# A nanobody against an autophagy-related protein from Stentor coeruleus

The binder covers a patch of helices, strands and loops on this autophagy-related protein, where aromatic and aliphatic side chains lie among lysines and acidic residues.

Target sequence: MWKFKEDHTLDERKKEVGKIARFWPDKIPMVLEKFKNSRLDNIPKAKLLCPRTYSFFQFISCLRTKLKLDSKQALYVFANEKQLVTGDKSILELYEECKDEDGFLYLKYCEHETLGCNYNLSSE

Starting nanobody: EVKLVESGGGLVQPGGSLRLSCAASGSISSLNAVGWYRQTPGKQRDLVADIVGFFPPHYGDSVKGRFTISRDNTKNTVYLQMNSLKPEDTAVYYCYGAVDADNQYWGQGTQVTVSS

Co-folded model of the target and the binder:
């Protein structure tokens, strides 16, 4: 479930990606949202433009800084709510593998490695 | 609304340095992106450098290692330090800022000429 998709039609999202591609051809358009159950801070602006030359490790480093996480606080990122992203991919590789039909790369984050960041679905 | 005004362009010898400034009439902290493009006659605008969102500065391949972009939110100013200038750097340099893909602001441009 993506708040961004609820707030914007498919046509609107496709048009936005087209505008981004025109003005920022060197950037990857992303939507970054927090899992509902996560205790981490929200990022106020869900739409991000990541340099296409970044590795996933570089992206995570920037995100940790934005969220003000210290070294003992966990951060996990999932593509399309399904796939935990590993740090050896480039952002461009991830985009090509996982981009949505609208052209955005959809990512969710939380502090828990379990898919969906869902403590209540299993014995604690 | 944000208005952007560039300064610091001019004529410089190869190997020289210039510092471009881009003063904003509104708070640059409201801008998701700030940066510099350059254009030579008859060509598309080329990205020189930008700062987008929470990512570190990003540079075009032809200027990486020679140019440095920075922003000073207290002075509402974006800078471009240009070192080791080459004749190929001759262009009109434009400052830009953006809230998003629909809301962009551009300066009038400042000429940089590197004479050989």

All structures here are modelled, and every binding effect is a prediction rather than a measurement. Numbering runs sequentially along each chain, not by an antibody scheme. Edits are to the binder, and each variant is built from and compared with the template, the best design so far.

## Variant 1: A101M

Problem: What's the predicted binding verdict on A101M, in CDR3?

Solution: Unfavorable: weaker predicted binding. A101 rests against target K19. With methionine the model cannot place the binder reliably, perhaps because the longer side chain lacks room.

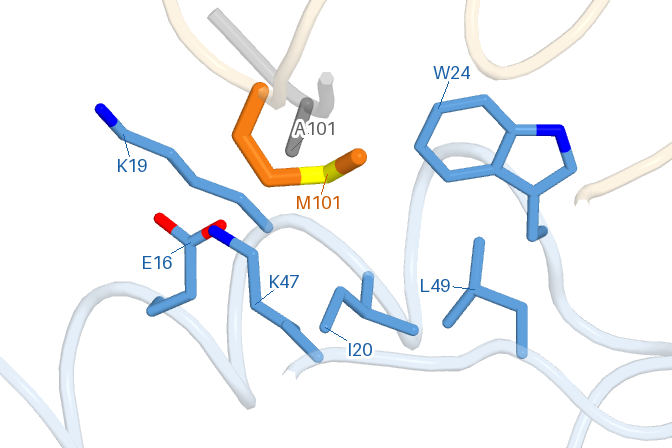
A101M near target K19, I20 and W24, with the old side chain gray, the new one orange and target residues blue. Here and below, any dashes link polar atoms that lie close in one sampled model; the description keeps to bonds found in a majority of the models.

## Variant 2: S30G

Problem: True or false: S30G, in CDR1, would boost predicted affinity.

Solution: False; computed affinity stays about level. Serine only grazes target K45, while glycine makes a backbone hydrogen bond to it, with no clear benefit. The template keeps serine.

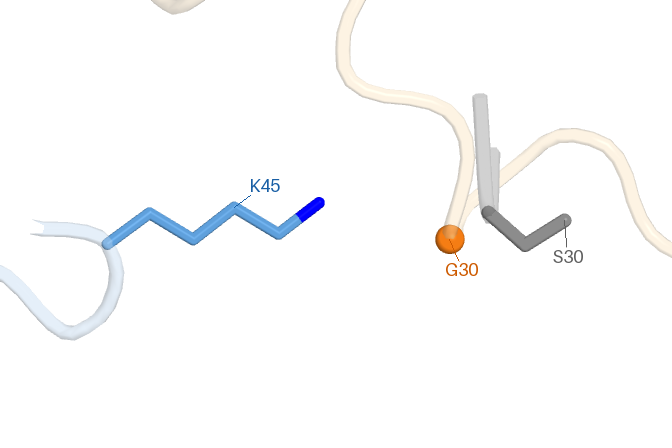
S30G beside target K45.

## Variant 3: F55Y

Problem: Is modelled binding tighter, looser or the same with F55Y, in CDR2?

Solution: Much looser. F55 nestles among target L49, C50, P51, Y54, F59 and C62. Tyrosine leaves the binding geometry uncertain; this largely nonpolar pocket probably cannot accommodate a hydroxyl.

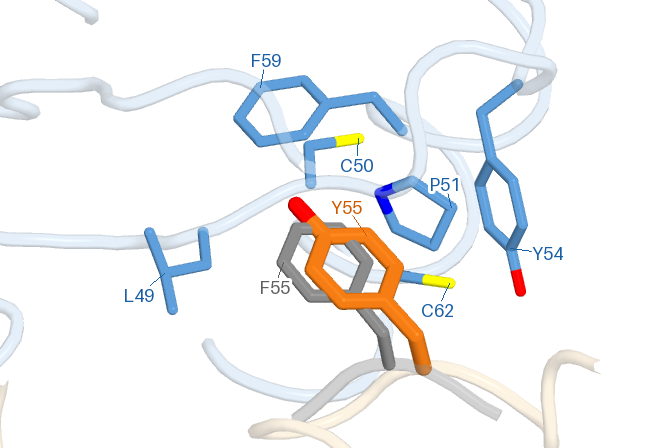
F55Y among target L49, P51, Y54 and F59.

## Variant 4: D50Q

Problem: What's the verdict on D50Q, in CDR2?

Solution: Unfavorable: binding is predicted to weaken. D50 forms a salt bridge with target K27, though near the like-charged target D26. Neutral glutamine merely brushes target W24 and K27, and binder H58 loses its packing on target P51. The bridge seems to outweigh the repulsion.

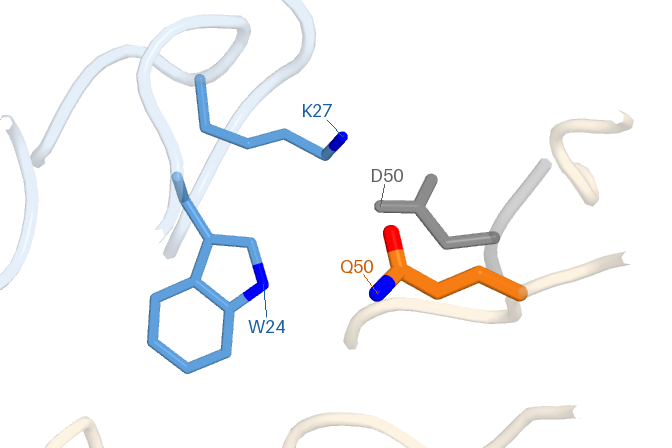
D50Q near target W24 and K27.

## Variant 5: A101L

Problem: True or false: A101L, in CDR3, would raise computed affinity.

Solution: False; predicted affinity goes down. Replacing the small alanine against target K19 with leucine yields no dependable model of the complex. As with methionine, bulk is a plausible cause.

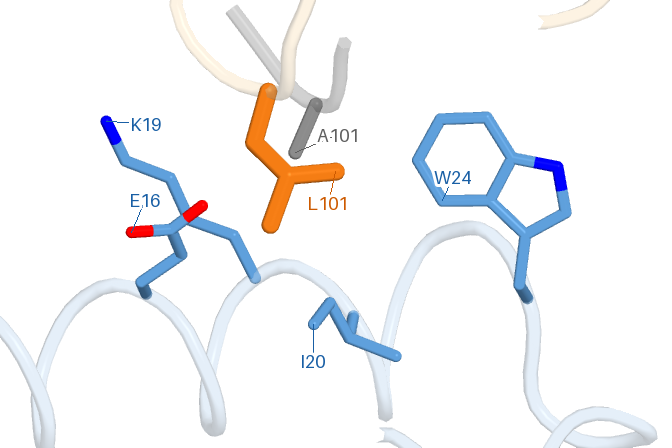
A101L near target K19, I20 and W24.

## Variant 6: P56W

Problem: Give a verdict on P56W, in CDR2: tighter, looser or the same?

Solution: Looser, by prediction. Proline lies against target Y54 and C62. Tryptophan packs against target Q58, S61 and C62 and makes a backbone hydrogen bond to target Y54, while binder F55 gains target L48. These added contacts leave the decline unexplained.

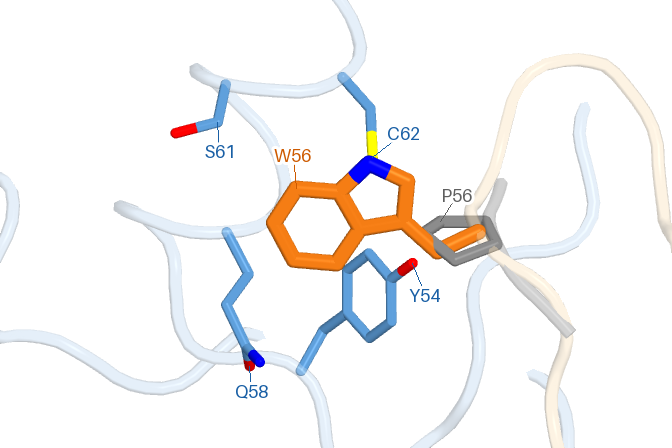
P56W with target Y54, Q58, S61 and C62.

## Variant 7: D50S and A101V

Problem: What's the verdict on D50S in CDR2 together with A101V in CDR3?

Solution: Unfavorable: far weaker predicted binding. Serine removes the charge that pairs with target K27, and valine adds branching beside target K19. No trustworthy pose emerges, and this variant alone cannot divide the blame.

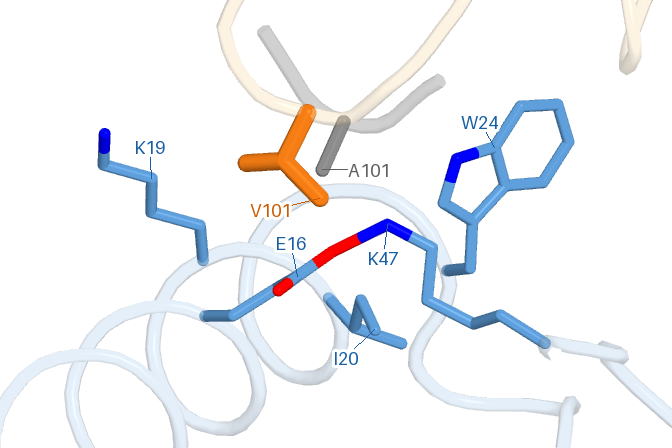
A101V near target K19, I20 and W24.

## Variant 8: D100I and A101E

Problem: True or false: D100I plus A101E, both in CDR3, would improve predicted affinity.

Solution: False; modelled affinity falls. D100 hardly reaches target W24 and K47, whereas isoleucine packs against target I20, K47 and L49. Glutamate trades alanine's contact with target K19 for a salt bridge to target K47, but approaches the like-charged target E16. Other contacts shift too, with binder D102 no longer packing on target K19. Neither edit can be singled out.

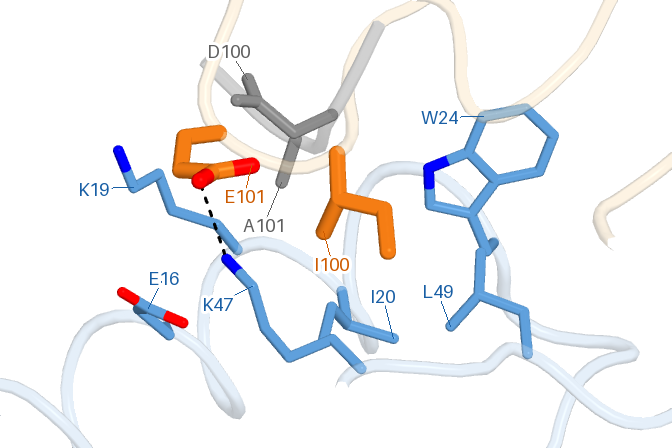
D100I and A101E near target E16, I20, K47 and L49.

## Variant 9: V52P

Problem: Does V52P, in CDR2, make predicted binding tighter, looser or the same?

Solution: Far looser. Valine sits against target K27 and L49; with proline, the binder's placement becomes unreliable. Proline restricts the backbone and lacks an amide hydrogen, so it may distort the loop carrying F54 and F55.

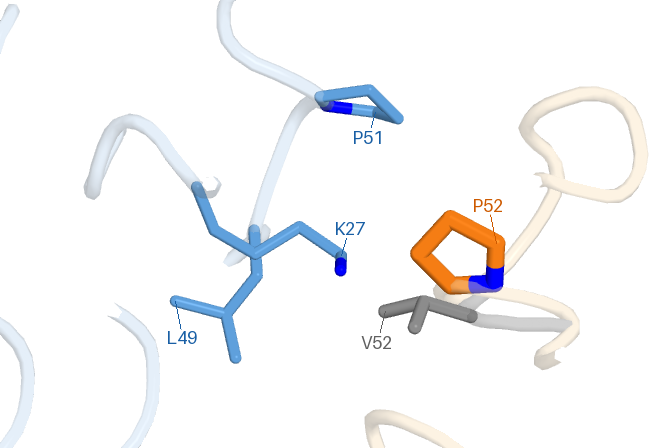
V52P near target K27, L49 and P51.

## Variant 10: D100Q

Problem: What's the binding verdict on D100Q, in CDR3?

Solution: Unfavorable: weaker computed binding. Aspartate skims target W24 and K47, and glutamine skims target E16 and K47. Binder P56 also loses contact with target Y54. Such small changes offer no clear explanation.

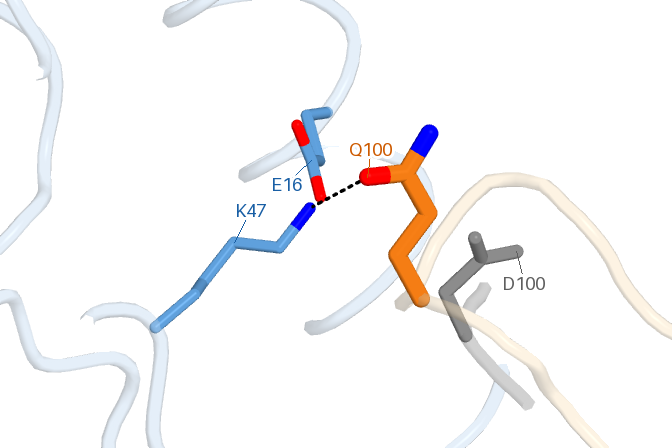
D100Q near target E16 and K47.

## Variant 11: D102K

Problem: True or false: D102K, in CDR3, would lift modelled affinity.

Solution: False; affinity is expected to drop. D102 packs against target K19 and forms a salt bridge with it, despite the nearby acidic target E16. Lysine turns that attraction into repulsion, the likely cause.

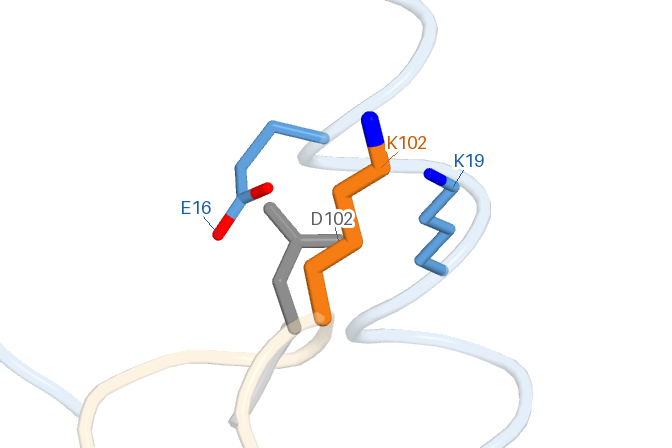
D102K near target E16 and K19.

## Variant 12: D50S

Problem: Give a verdict on D50S alone, in CDR2: tighter, looser or the same?

Solution: Looser in the prediction. Serine cannot form the salt bridge to target K27, and the pose is uncertain. The drop is smaller than in variant 7, suggesting that A101V added harm there.

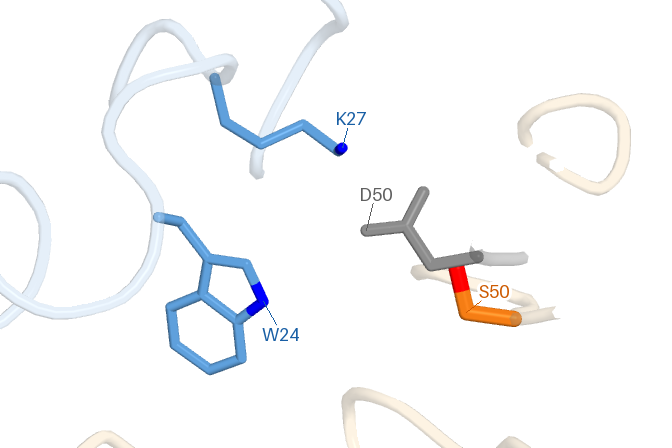
D50S near target W24 and K27.

## Variant 13: F54Y

Problem: What's the verdict on F54Y, in CDR2?

Solution: Unfavorable: weaker modelled binding. F54 packs against target L48, C62, L63 and K66. Tyrosine keeps all but L63, and binder F55 loses target P51. The hydroxyl may unsettle both rings in their greasy surroundings.

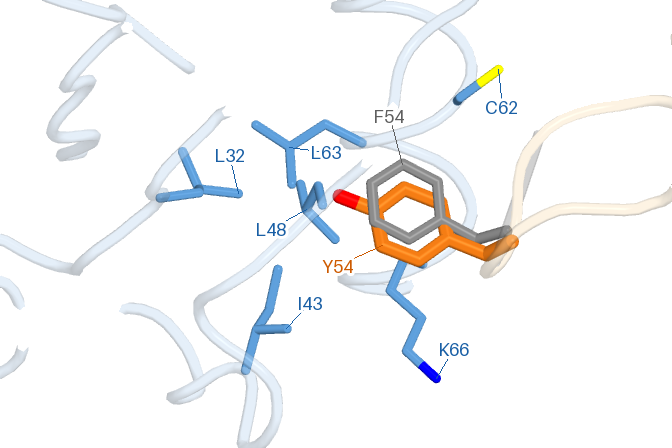
F54Y among target L48, C62, L63 and K66.

## Variant 14: H58T

Problem: True or false: H58T, in CDR2, would boost predicted affinity.

Solution: True, computed affinity goes up. Histidine hydrogen-bonds to target D26 and packs against it and target P51. The smaller threonine only lightly touches target D26, K27 and P51. Lost contacts do not explain a gain, though the ring may have been crowded. H58T joins the template.

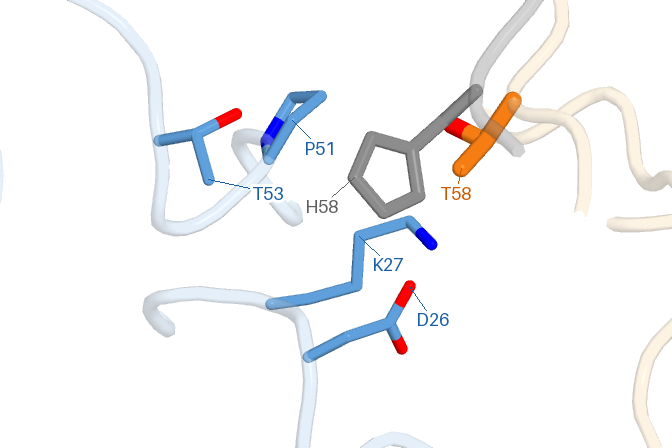
H58T near target D26, K27 and P51.

## Variant 15: Y96H and V99I

Problem: Is modelled binding tighter, looser or the same with Y96H and V99I, both in CDR3?

Solution: Tighter. Histidine keeps tyrosine's packing on target F23 but gives up its hydrogen bond to target W24. Neither residue at binder position 99 contacts the target consistently. Framework Y37 gains packing on target F23, while binder A101 loses target I20. A better fit around F23 may help, but neither edit is isolated. Both join the template.

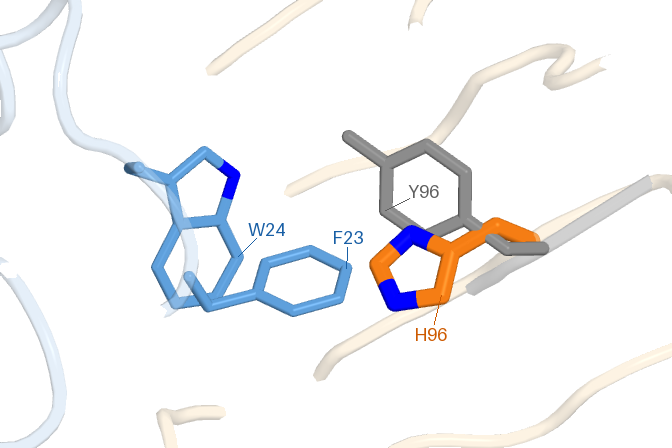
Y96H beside target F23 and W24.

## Variant 16: P56G

Problem: What's the binding verdict on P56G, in CDR2?

Solution: Favorable: stronger predicted binding. Glycine exchanges proline's packing on target Y54 and C62 for a backbone hydrogen bond to that tyrosine. Tryptophan made such a bond too and fared worse, so glycine's small size or flexibility probably matters. P56G enters the template.

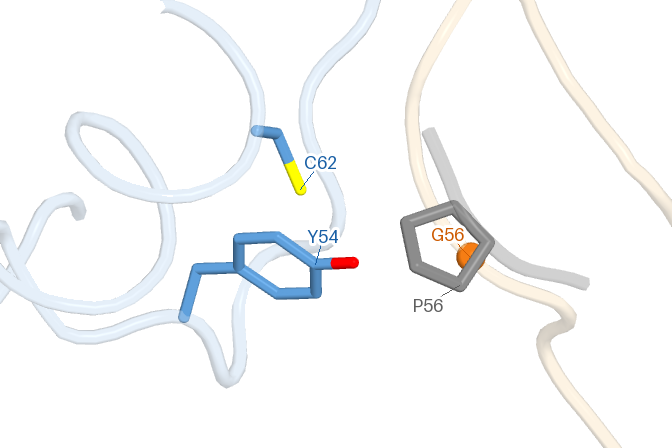
P56G near target Y54 and C62.

## Variant 17: V52T

Problem: True or false: V52T, in CDR2, would increase computed affinity.

Solution: False; predicted affinity holds roughly level. Threonine, shaped like valine, still packs against target K27 and L49 and adds a hydrogen bond to the L49 backbone. Binder S29 and S30 gain backbone bonds to target K45. The cost of shedding water may offset these gains. Valine stays.

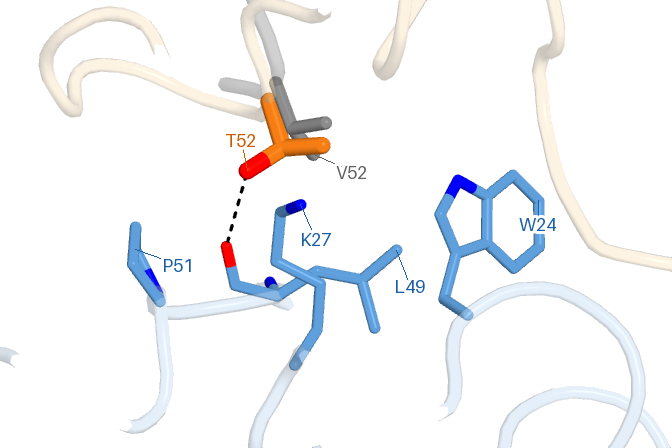
V52T near target K27 and L49.

## Variant 18: D50H and D102E

Problem: Give a verdict on D50H in CDR2 with D102E in CDR3: tighter, looser or the same?

Solution: Looser, as modelled. Histidine replaces the salt bridge to target K27 with packing on it and hydrogen bonds to target D26 and K27. Glutamate retains the bridge to target K19. Binder T58 gains a hydrogen bond to target K27, and binder A101 reaches target F23. Losing the charge at position 50 fits earlier declines, but the edits are not separated.

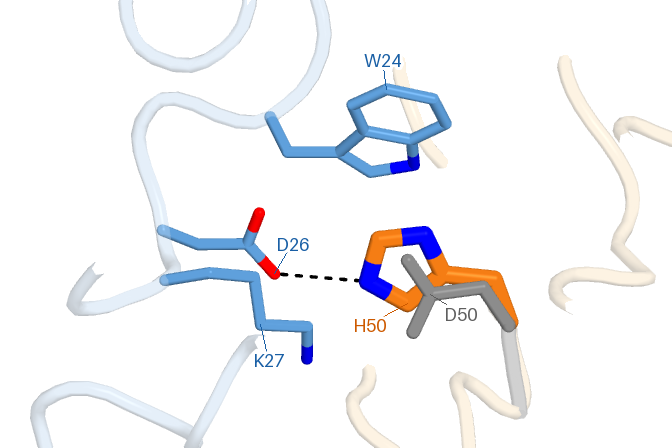
D50H near target W24, D26 and K27.

## The best design

Variant 16 is the overall best, carrying H58T, Y96H, V99I and P56G. Its interface is confidently modelled, and its predicted binding is far stronger than the starting nanobody's.

Final sequence: EVKLVESGGGLVQPGGSLRLSCAASGSISSLNAVGWYRQTPGKQRDLVADIVGFFGPTYGDSVKGRFTISRDNTKNTVYLQMNSLKPEDTAVYYCHGAIDADNQYWGQGTQVTVSS

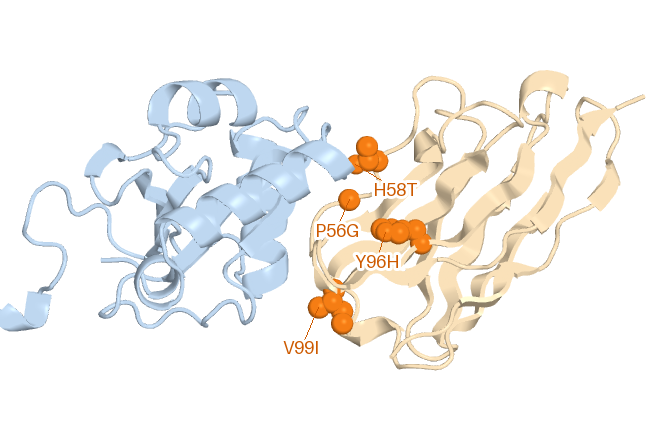
The final complex, with the target pale blue, the binder pale orange and side chains that differ from the start as orange spheres.

## What this target wants

The predictions favor phenylalanines at binder positions 54 and 55, filling the nonpolar surface around target L48, L49, F59, C62 and L63. Valine or threonine suits binder position 52, and smaller residues do well nearby: glycine at 56 and threonine at 58.

They also favor two salt bridges, binder D50 to target K27 and binder D102 to target K19, with a small alanine at binder position 101. Binder Y37, H96, Q104 and W106 surround target F23, while binder A98 rests on target W24.

In the binder, the models argue against tyrosine at 54 or 55, proline at 52, tryptophan at 56, bulk at 101, glutamine at 100 and removing either bridging charge. Extra contacts alone do not reliably improve predicted binding.